The target was a carrier domain-containing protein from Actinomycetes.

Target sequence: MTTNDVLRALTPLISAHARHLPATASSALTADTRLEQDLRMDSMAIVHVLEDIEDTFGFAIPDERLAGVYTVGDLVDIVRSTSEAPERVA

Starting antibody Fv, numbered sequentially along each chain: VH: QVQLVQSGAEVKKPGASVKVSCKASGYVFEYSYIHWVRQAPGQGLEWMGWIYPKDGTTNYAQKFQGRVTMTRDTSISTAYMELSRLRSDDTAVYYCARFKFDVRTNRSGSGDYWGQGTLVTVSS VL: DIQMTQSPSSLSASVGDRVTITCRASQSISNYLNWYQQKPGKAPKLLIYAASSLQSGVPSRFSGSGSGTDFTLTISSLQPEDFATYYCQQFYSQPYTFGQGTKVEIK

The predicted pose of the binder on its target:
């Protein structure tokens, strides 16, 4: 998946838990959008988004990756790095 | 929200084939492995193989190699398992399951959502 | 193929009991082991993955431990809804084999 594919899939998950969304319909979330500062998400909202991401993409997010989650781009990076890992070992 | 819905029960004669469907919803179907697991009446669970829906790549347990075919149709988010040359000991409930991936293990190894199961009965 | 052997095959216990189920692999599988719960007529439900990680939505009375060849599922205080059959599964190498199951029954 490309960065844009992932961002498109994440947008509804993040928006469902954001307390503040961008003011215009053309305002898309970007990789630089800050979860707490820009979207006013508390820690519980961020946990819920992470749980939704795990369900939506079918993976387990290691606990050490959660500590570094501050922006939408950090979530995109988690999804992309996990999706790029090889699986097909016999 | 994640859901796997399987096709209904089937009764087959020895030597026939069966094709079970598994329709997925609530997640990105293409990028999550679908595993097939069966359970004979009163018995334990037996892993059959997986399919990766993005490209259709499969891996089958050696026991089923040559008799099982796993396919998918990404346009309707549906996986299929076909078992040929059926015999009475193929009577079982057949499950599809989404297995989640964990980068630490580099495996899609843990079945976190399962279909309801499809009973296939093989009798003369 | 890696064989998974569970002990005991069945047990009887009362509500409130501490229950321990073991699973032994025929070779080292690191921590690549799941625990599932299955009730009659239902699909398996994932409880523990990667030996000790609790699946989302699973009560904290369930825990898993072990690495290598010997693994344990513990239910700290058995509840009425915990009477079921429990399976371990290795995912170290394919085929991803299951243990034969442990049936937990009401005493």
């Amino acid at each position: 998946m490309t960065t844009n594919d992932v961002l498109r899939a994440l947008t509804p998950l993040i928006s469902a838990h954001a307390r503040h969304l961008p003011a215009t319909a053309s305002s898309a979330l970007t990789a630089d959008t800050r979860l707490e500062q820009d979207l006013r998400m508390d820690s519980m909202a961020i946990v819920h988004v992470l749980e939704d991401i795990e369900d939506t993409f079918g993976f387990a997010i290691p606990d050490e990756r959660l500590a570094g989650v501050y922006t939408v781009g950090d979530l995109v990076d988690i999804v992309r790095s996990t999706s790029e890992a090889p699986e097909r070992v016999a | 929200q994640v859901q796997l819905v399987q096709s209904g029960a089937e009764v087959k004669k020895p030597g026939a084939s069966v094709k079970v469907s598994c329709k997925a919803s609530g997640y990105v179907f293409e990028y999550s492995y679908i595993h097939w697991v069966r359970q004979a009446p009163g018995q334990g669970l037996e892993w059959m193989g997986w399919i990766y829906p993005k490209d259709g790549t499969t891996n089958y347990a050696q026991k089923f190699q040559g008799r099982v075919t796993m396919t998918r149709d990404t346009s309707i988010s549906t996986a299929y398992m076909e078992l040929s040359r059926l015999r009475s000991d193929d009577t079982a409930v057949y499950y599809c399951a989404r297995f989640k991936f964990d980068v630490r293990t580099n495996r899609s190894g843990s079945g976190d959502y399962w279909g309801q199961g499809t009973l296939v009965t093989v009798s003369s | 193929d890696i064989q998974m052997t569970q002990s005991p095959s069945s047990l009887s216990a009362s509500v409130g009991d501490r229950v321990t189920i073991t699973c032994r692999a025929s070779q080292s599988i690191s921590n690549y082991l799941n625990w599932y719960q299955q009730k009659p007529g239902k699909a398996p439900k994932l409880l523990i993955y990667a030996a000790s990680s609790l699946q989302s939505g699973v009560p904290s009375r369930f825990s898993g431990s072990g690495s290598g060849t010997d693994f344990t599922l513990t239910i700290s205080s058995l509840q009425p809804e915990d009477f079921a059959t429990y399976y371990c599964q290795q995912f170290y190498s394919q085929p991803y084999t299951f243990g034969q199951g442990t049936k937990v029954e009401i005493k």

All structures and effects on binding were computed, not measured.

The first step, VH p.Asn106Val, was predicted to be very harmful. Asn106, in CDR-H3, had only grazed the target's Ala85, Pro86 and Glu87, yet the valine variant had no reliable pose. Such light contact did not explain the result, although asparagine may have allowed a loop shape that β-branched valine disfavored.

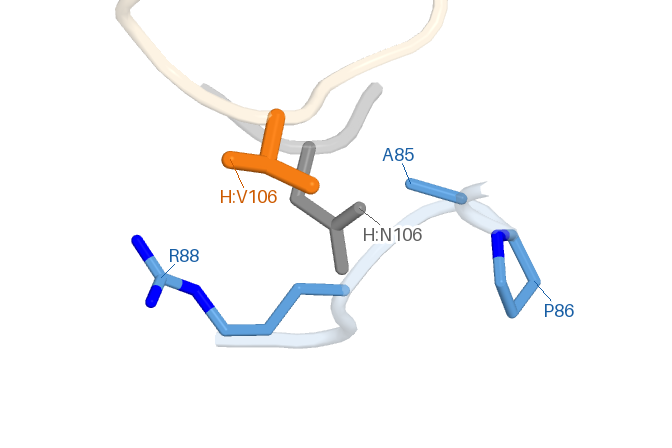
VH p.Asn106Val near target Ala85, Pro86 and Arg88, with the old side chain gray, the new one orange and the target's residues blue. These views use one predicted model apiece and draw its polar contacts as dashes; the text goes by what most predictions agree on, which may be fewer bonds.

VH p.Arg98Asn, at the base of CDR-H3, was also predicted to be very harmful. Arg98 had lain against target Asp55 and hydrogen-bonded to its backbone. With asparagine, no dependable complex emerged. The shorter, neutral side chain probably lacked the reach and charge to serve this acidic stretch of helix.

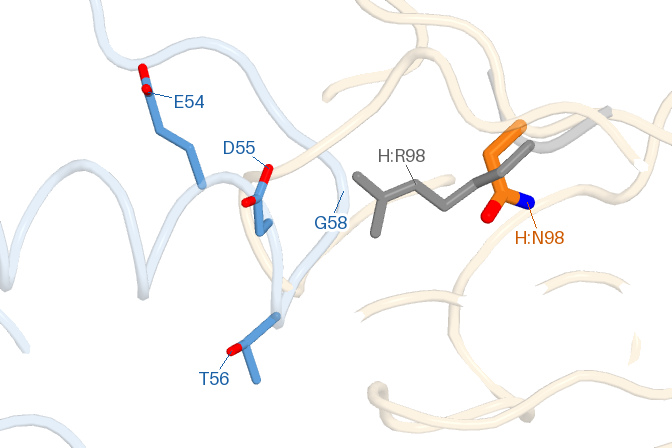
VH p.Arg98Asn laid onto the earlier design's pose, with target Glu54, Asp55, Thr56 and Gly58.

In CDR-L2, VL p.Ser56Tyr was predicted to be harmless but brought no clear gain. Serine had brushed target Glu51, whereas the larger tyrosine rested on Glu51 and Glu54. Three hydrogen bonds to target Glu87 appeared elsewhere, but VH Phe101 lost target Thr82 and VH Val103 lost target Pro62. These changes may have cancelled out, and the starting design remained the incumbent.

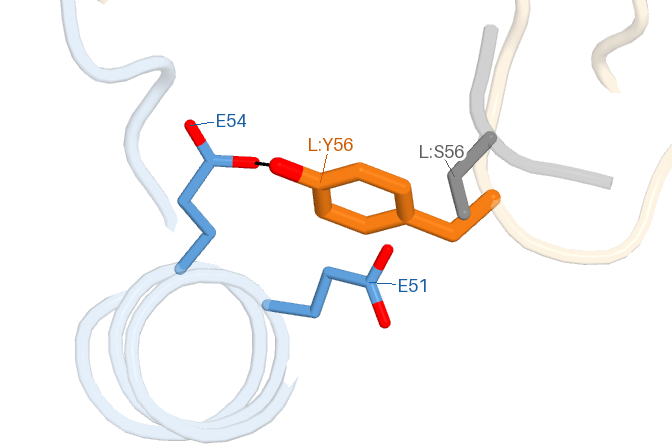
VL p.Ser56Tyr with target Glu51 and Glu54.

The prediction for VH p.Phe99Leu was that it would be very harmful. Phe99 had made only glancing contact with target Gly58, but the leucine variant could not be placed with confidence. The ring may have supported CDR-H3 from within the antibody, a role that target contacts would not reveal.

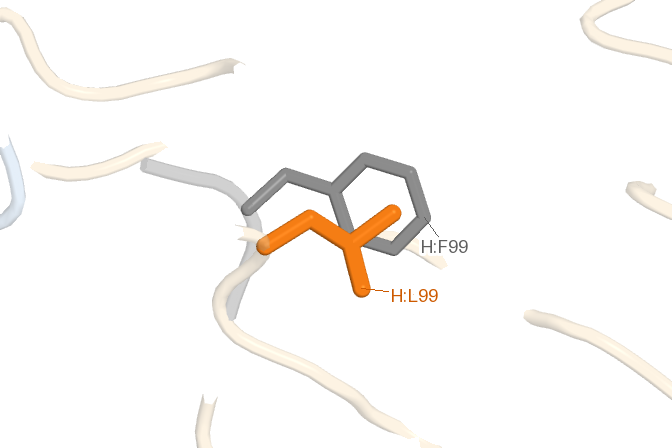
VH p.Phe99Leu laid onto the earlier design's pose, with no target residue close enough to be drawn.

Next came VH p.Tyr31Ile in CDR-H1, which was predicted to be helpful. Tyrosine had leaned on target Met1, while isoleucine settled against target Phe57, plausibly a better hydrophobic fit. VH Phe101 also gained contact with target Pro86, and VH Tyr33 and VL Tyr96 formed hydrogen bonds to target Glu87, the former through the target's backbone. This variant became the incumbent.

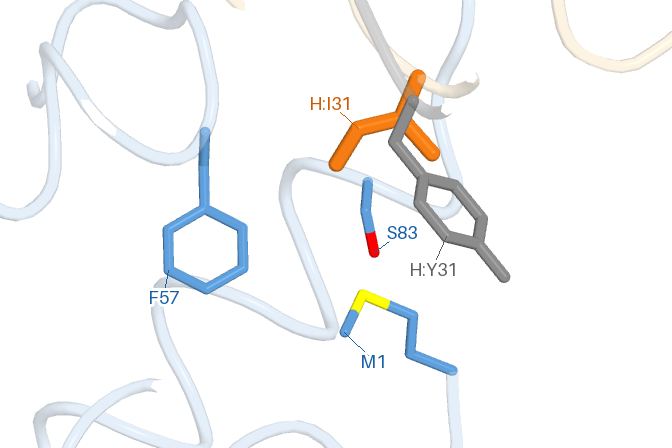
VH p.Tyr31Ile with target Met1, Phe57 and Ser83.

VH p.Tyr52Ile, in CDR-H2, was predicted to be harmful and was dropped. In the incumbent, Tyr52 had rested on target Arg88, whereas isoleucine made no lasting contact. VH Ser108 and VL Tyr96 lost their hydrogen bonds to target Glu87, and VH Phe101 left target Pro86. The branched side chain may have disturbed the surface that held the target's C-terminal tail.

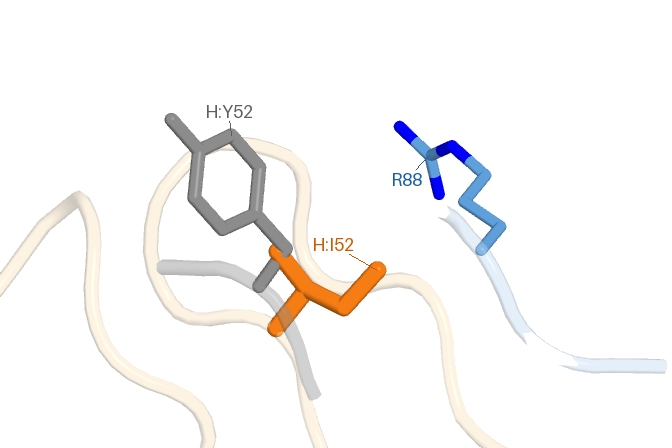
VH p.Tyr52Ile with target Arg88.

A very harmful effect was predicted for VH p.Ser108Ile. This CDR-H3 serine had hydrogen-bonded to target Glu87 through its own backbone, and the swap left no trustworthy pose. Isoleucine had the same backbone groups, so its greasy bulk perhaps crowded the glutamate or bent the loop away.

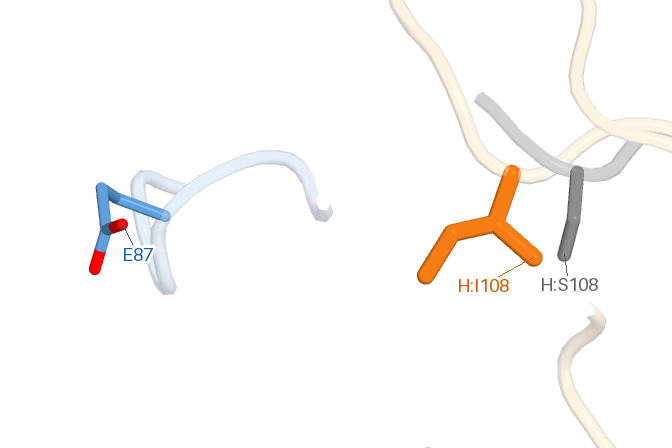
VH p.Ser108Ile with target Glu87.

Shortening a side chain by one carbon with VH p.Ile31Val was predicted to be harmful. Isoleucine had engaged target Phe57, and valine touched Met1 and Ser83 as well. Other contacts were gained too, but VH Val2 lost target Asp55 and VH Lys100 lost target Ala60. Touching more residues apparently did not amount to a better fit, and Ile31 stayed.

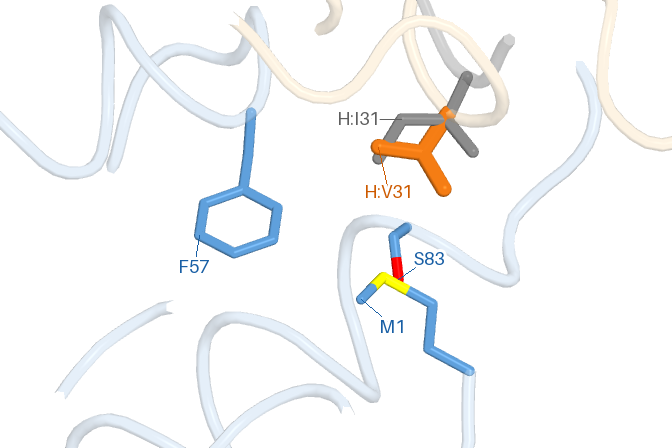
VH p.Ile31Val with target Met1, Phe57 and Ser83.

VH p.Tyr27Met, also in CDR-H1, was predicted to be helpful and joined Ile31 in the incumbent. Tyrosine had pressed against target Thr56, while methionine only skimmed Asp55 and Thr56. VH Val28 gained contact with target Met1, although VH Ser32 lost a hydrogen bond to the backbone of target Phe57. The benefit may have been indirect, with a flexible side chain letting the loop settle.

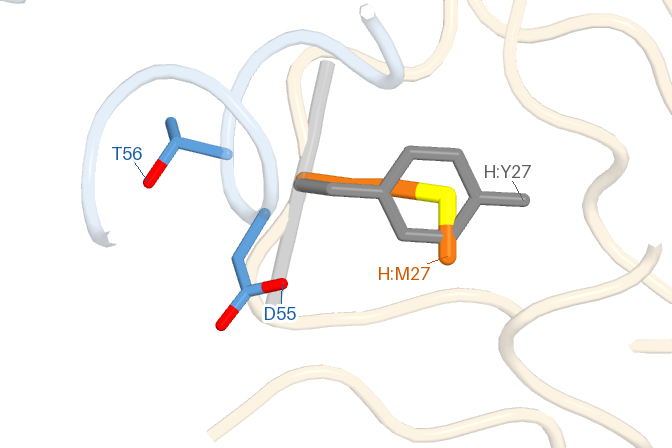
VH p.Tyr27Met with target Asp55 and Thr56.

Restoring the original residue with VH p.Ile31Tyr was predicted to be harmful. Isoleucine now lay against both Phe57 and Phe59 of the target. Tyrosine traded these for contact with target Met1 and a hydrogen bond to its backbone. That bond seemed a poor substitute for covering two aromatic rings, and the swap was rejected.

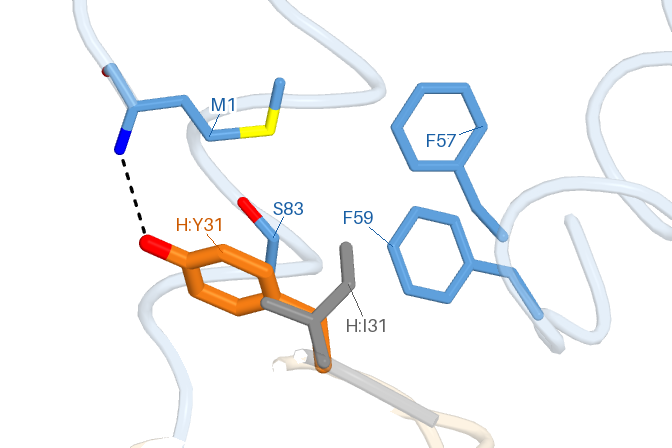
VH p.Ile31Tyr with target Met1, Phe57, Phe59 and Ser83.

For VH p.Tyr52Met, the predicted effect was helpful. By this step Tyr52 merely brushed target Ser83, and methionine had no persistent contact, but VH Asn106 gained a backbone-to-backbone hydrogen bond with target Arg88. Isoleucine had also lacked contact here and had fared worse, so methionine's unbranched, flexible shape may have been what accommodated the tail. The swap was carried forward.

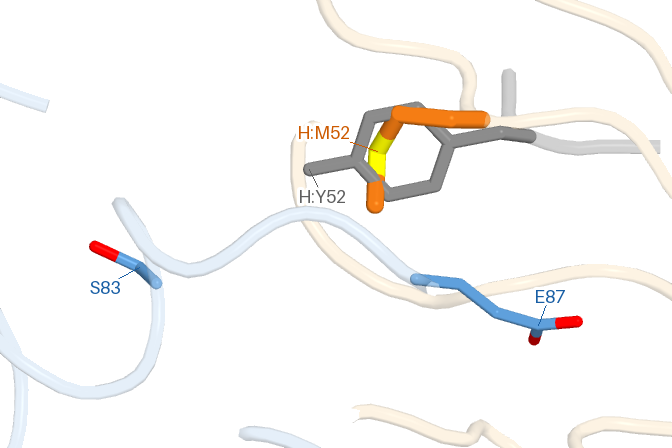
VH p.Tyr52Met with target Ser83 and Glu87.

VH p.Phe101Met, in CDR-H3, was predicted to be harmful and was not kept. Both residues formed backbone hydrogen bonds with target Gly58 and Ala60, but only phenylalanine lay against target Ala85, Pro86 and Glu87. VH Trp50 also lost its bond to Glu87. New contacts between VH Val103 and target Ala60, Ile61 and Pro62 did not compensate, suggesting that the ring helped seat the tail.

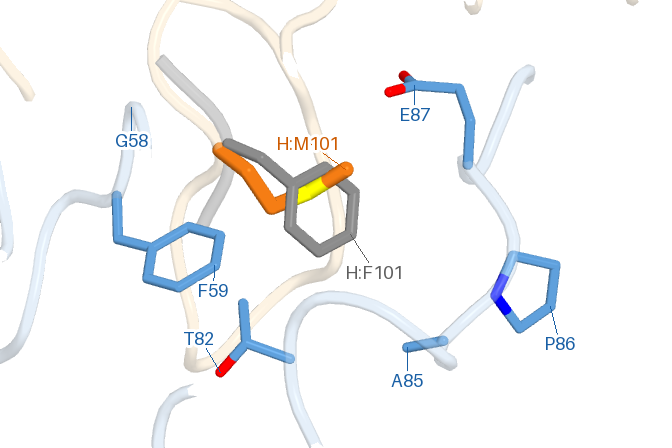
VH p.Phe101Met with target Gly58, Phe59, Thr82, Ala85, Pro86 and Glu87.

The conservative CDR-H1 swap VH p.Val28Ile was predicted to be harmful. Isoleucine retained valine's backbone hydrogen bond with target Thr56 and its contacts with Thr56 and Phe57, but lost Met1. VH Val103 newly reached target Thr82. The site may have been too snug for an extra carbon, and Val28 remained.

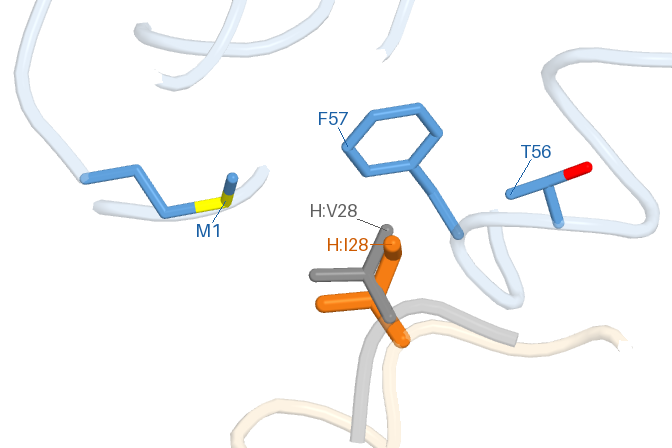
VH p.Val28Ile with target Met1, Thr56 and Phe57.

Reversing a CDR-H3 charge with VH p.Asp102Lys was predicted to be very harmful. Asp102 had sat against target Ala60, and the lysine variant yielded no credible pose. That contact alone did not account for the loss. Although the target was acidic, another positive charge may have unsettled a loop already carrying VH Lys100, Arg104 and Arg107.

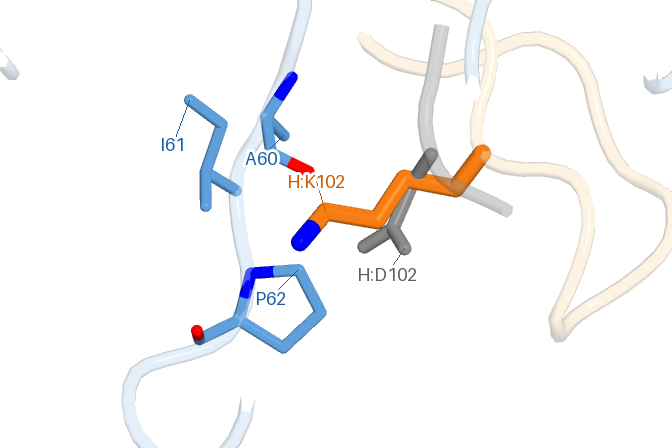
VH p.Asp102Lys laid onto the earlier design's pose, with target Ala60, Ile61 and Pro62.

The reversion VH p.Met27Tyr was predicted to be very harmful, leaving the incumbent unchanged. Tyrosine sat more firmly on target Thr56 than methionine had, and contacts appeared with target Ala60 and Pro62. However, VH Val28 lost target Met1, and VH Tyr33 and Trp50 lost interactions with target Glu87. As before, the ring seemed to gain local contact at the expense of the wider fit.

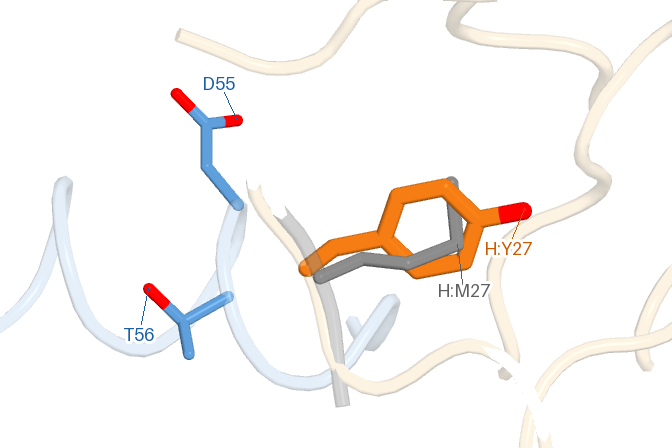
VH p.Met27Tyr with target Asp55 and Thr56.

The best design combined VH p.Tyr27Met, p.Tyr31Ile and p.Tyr52Met with an unchanged VL. It had a confidently modelled interface and was predicted to bind far better than the starting antibody.

Final sequence: VH: QVQLVQSGAEVKKPGASVKVSCKASGMVFEISYIHWVRQAPGQGLEWMGWIMPKDGTTNYAQKFQGRVTMTRDTSISTAYMELSRLRSDDTAVYYCARFKFDVRTNRSGSGDYWGQGTLVTVSS VL: DIQMTQSPSSLSASVGDRVTITCRASQSISNYLNWYQQKPGKAPKLLIYAASSLQSGVPSRFSGSGSGTDFTLTISSLQPEDFATYYCQQFYSQPYTFGQGTKVEIK

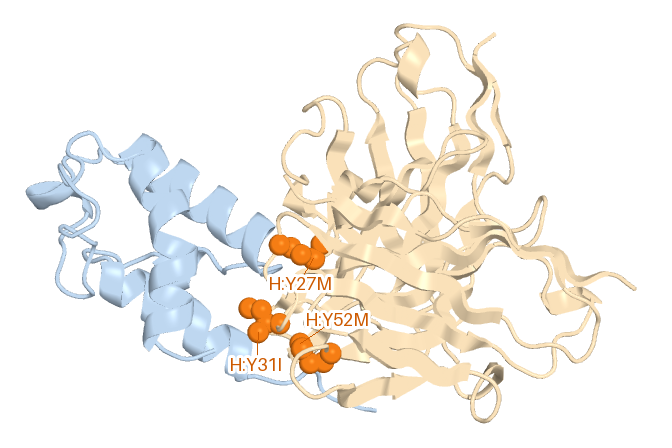
The whole final complex, with the target pale blue, the binder pale orange and the side chains that differ from the start shown as orange spheres.

Overall, the predictions favored a binder that held the target's Asp55–Ala60 stretch and its tail together. Target Asp55 was met by hydrogen bonds from VH Arg98 and Tyr113, and the long, basic residue at VH 98 was preferred to asparagine. The hydrophobic patch of target Met1, Phe57 and Phe59 suited closely sized aliphatic residues, valine at VH 28 and isoleucine at VH 31. VH Phe101 paired its backbone with target Gly58 and Ala60 while its aromatic ring supported the tail. Target Glu87 drew hydrogen bonds from VH Tyr33, Trp50 and Ser108 and VL Gln94 and Tyr96, and target Glu64 formed a salt bridge with VH Arg104.

At VH 27 and 52, the predictions favored flexible methionine despite little direct contact. They argued against tyrosine at VH 27 or 31, β-branched hydrophobic residues at VH 52, 106 or 108, lysine at VH 102, and giving up the rings at VH 99 or 101.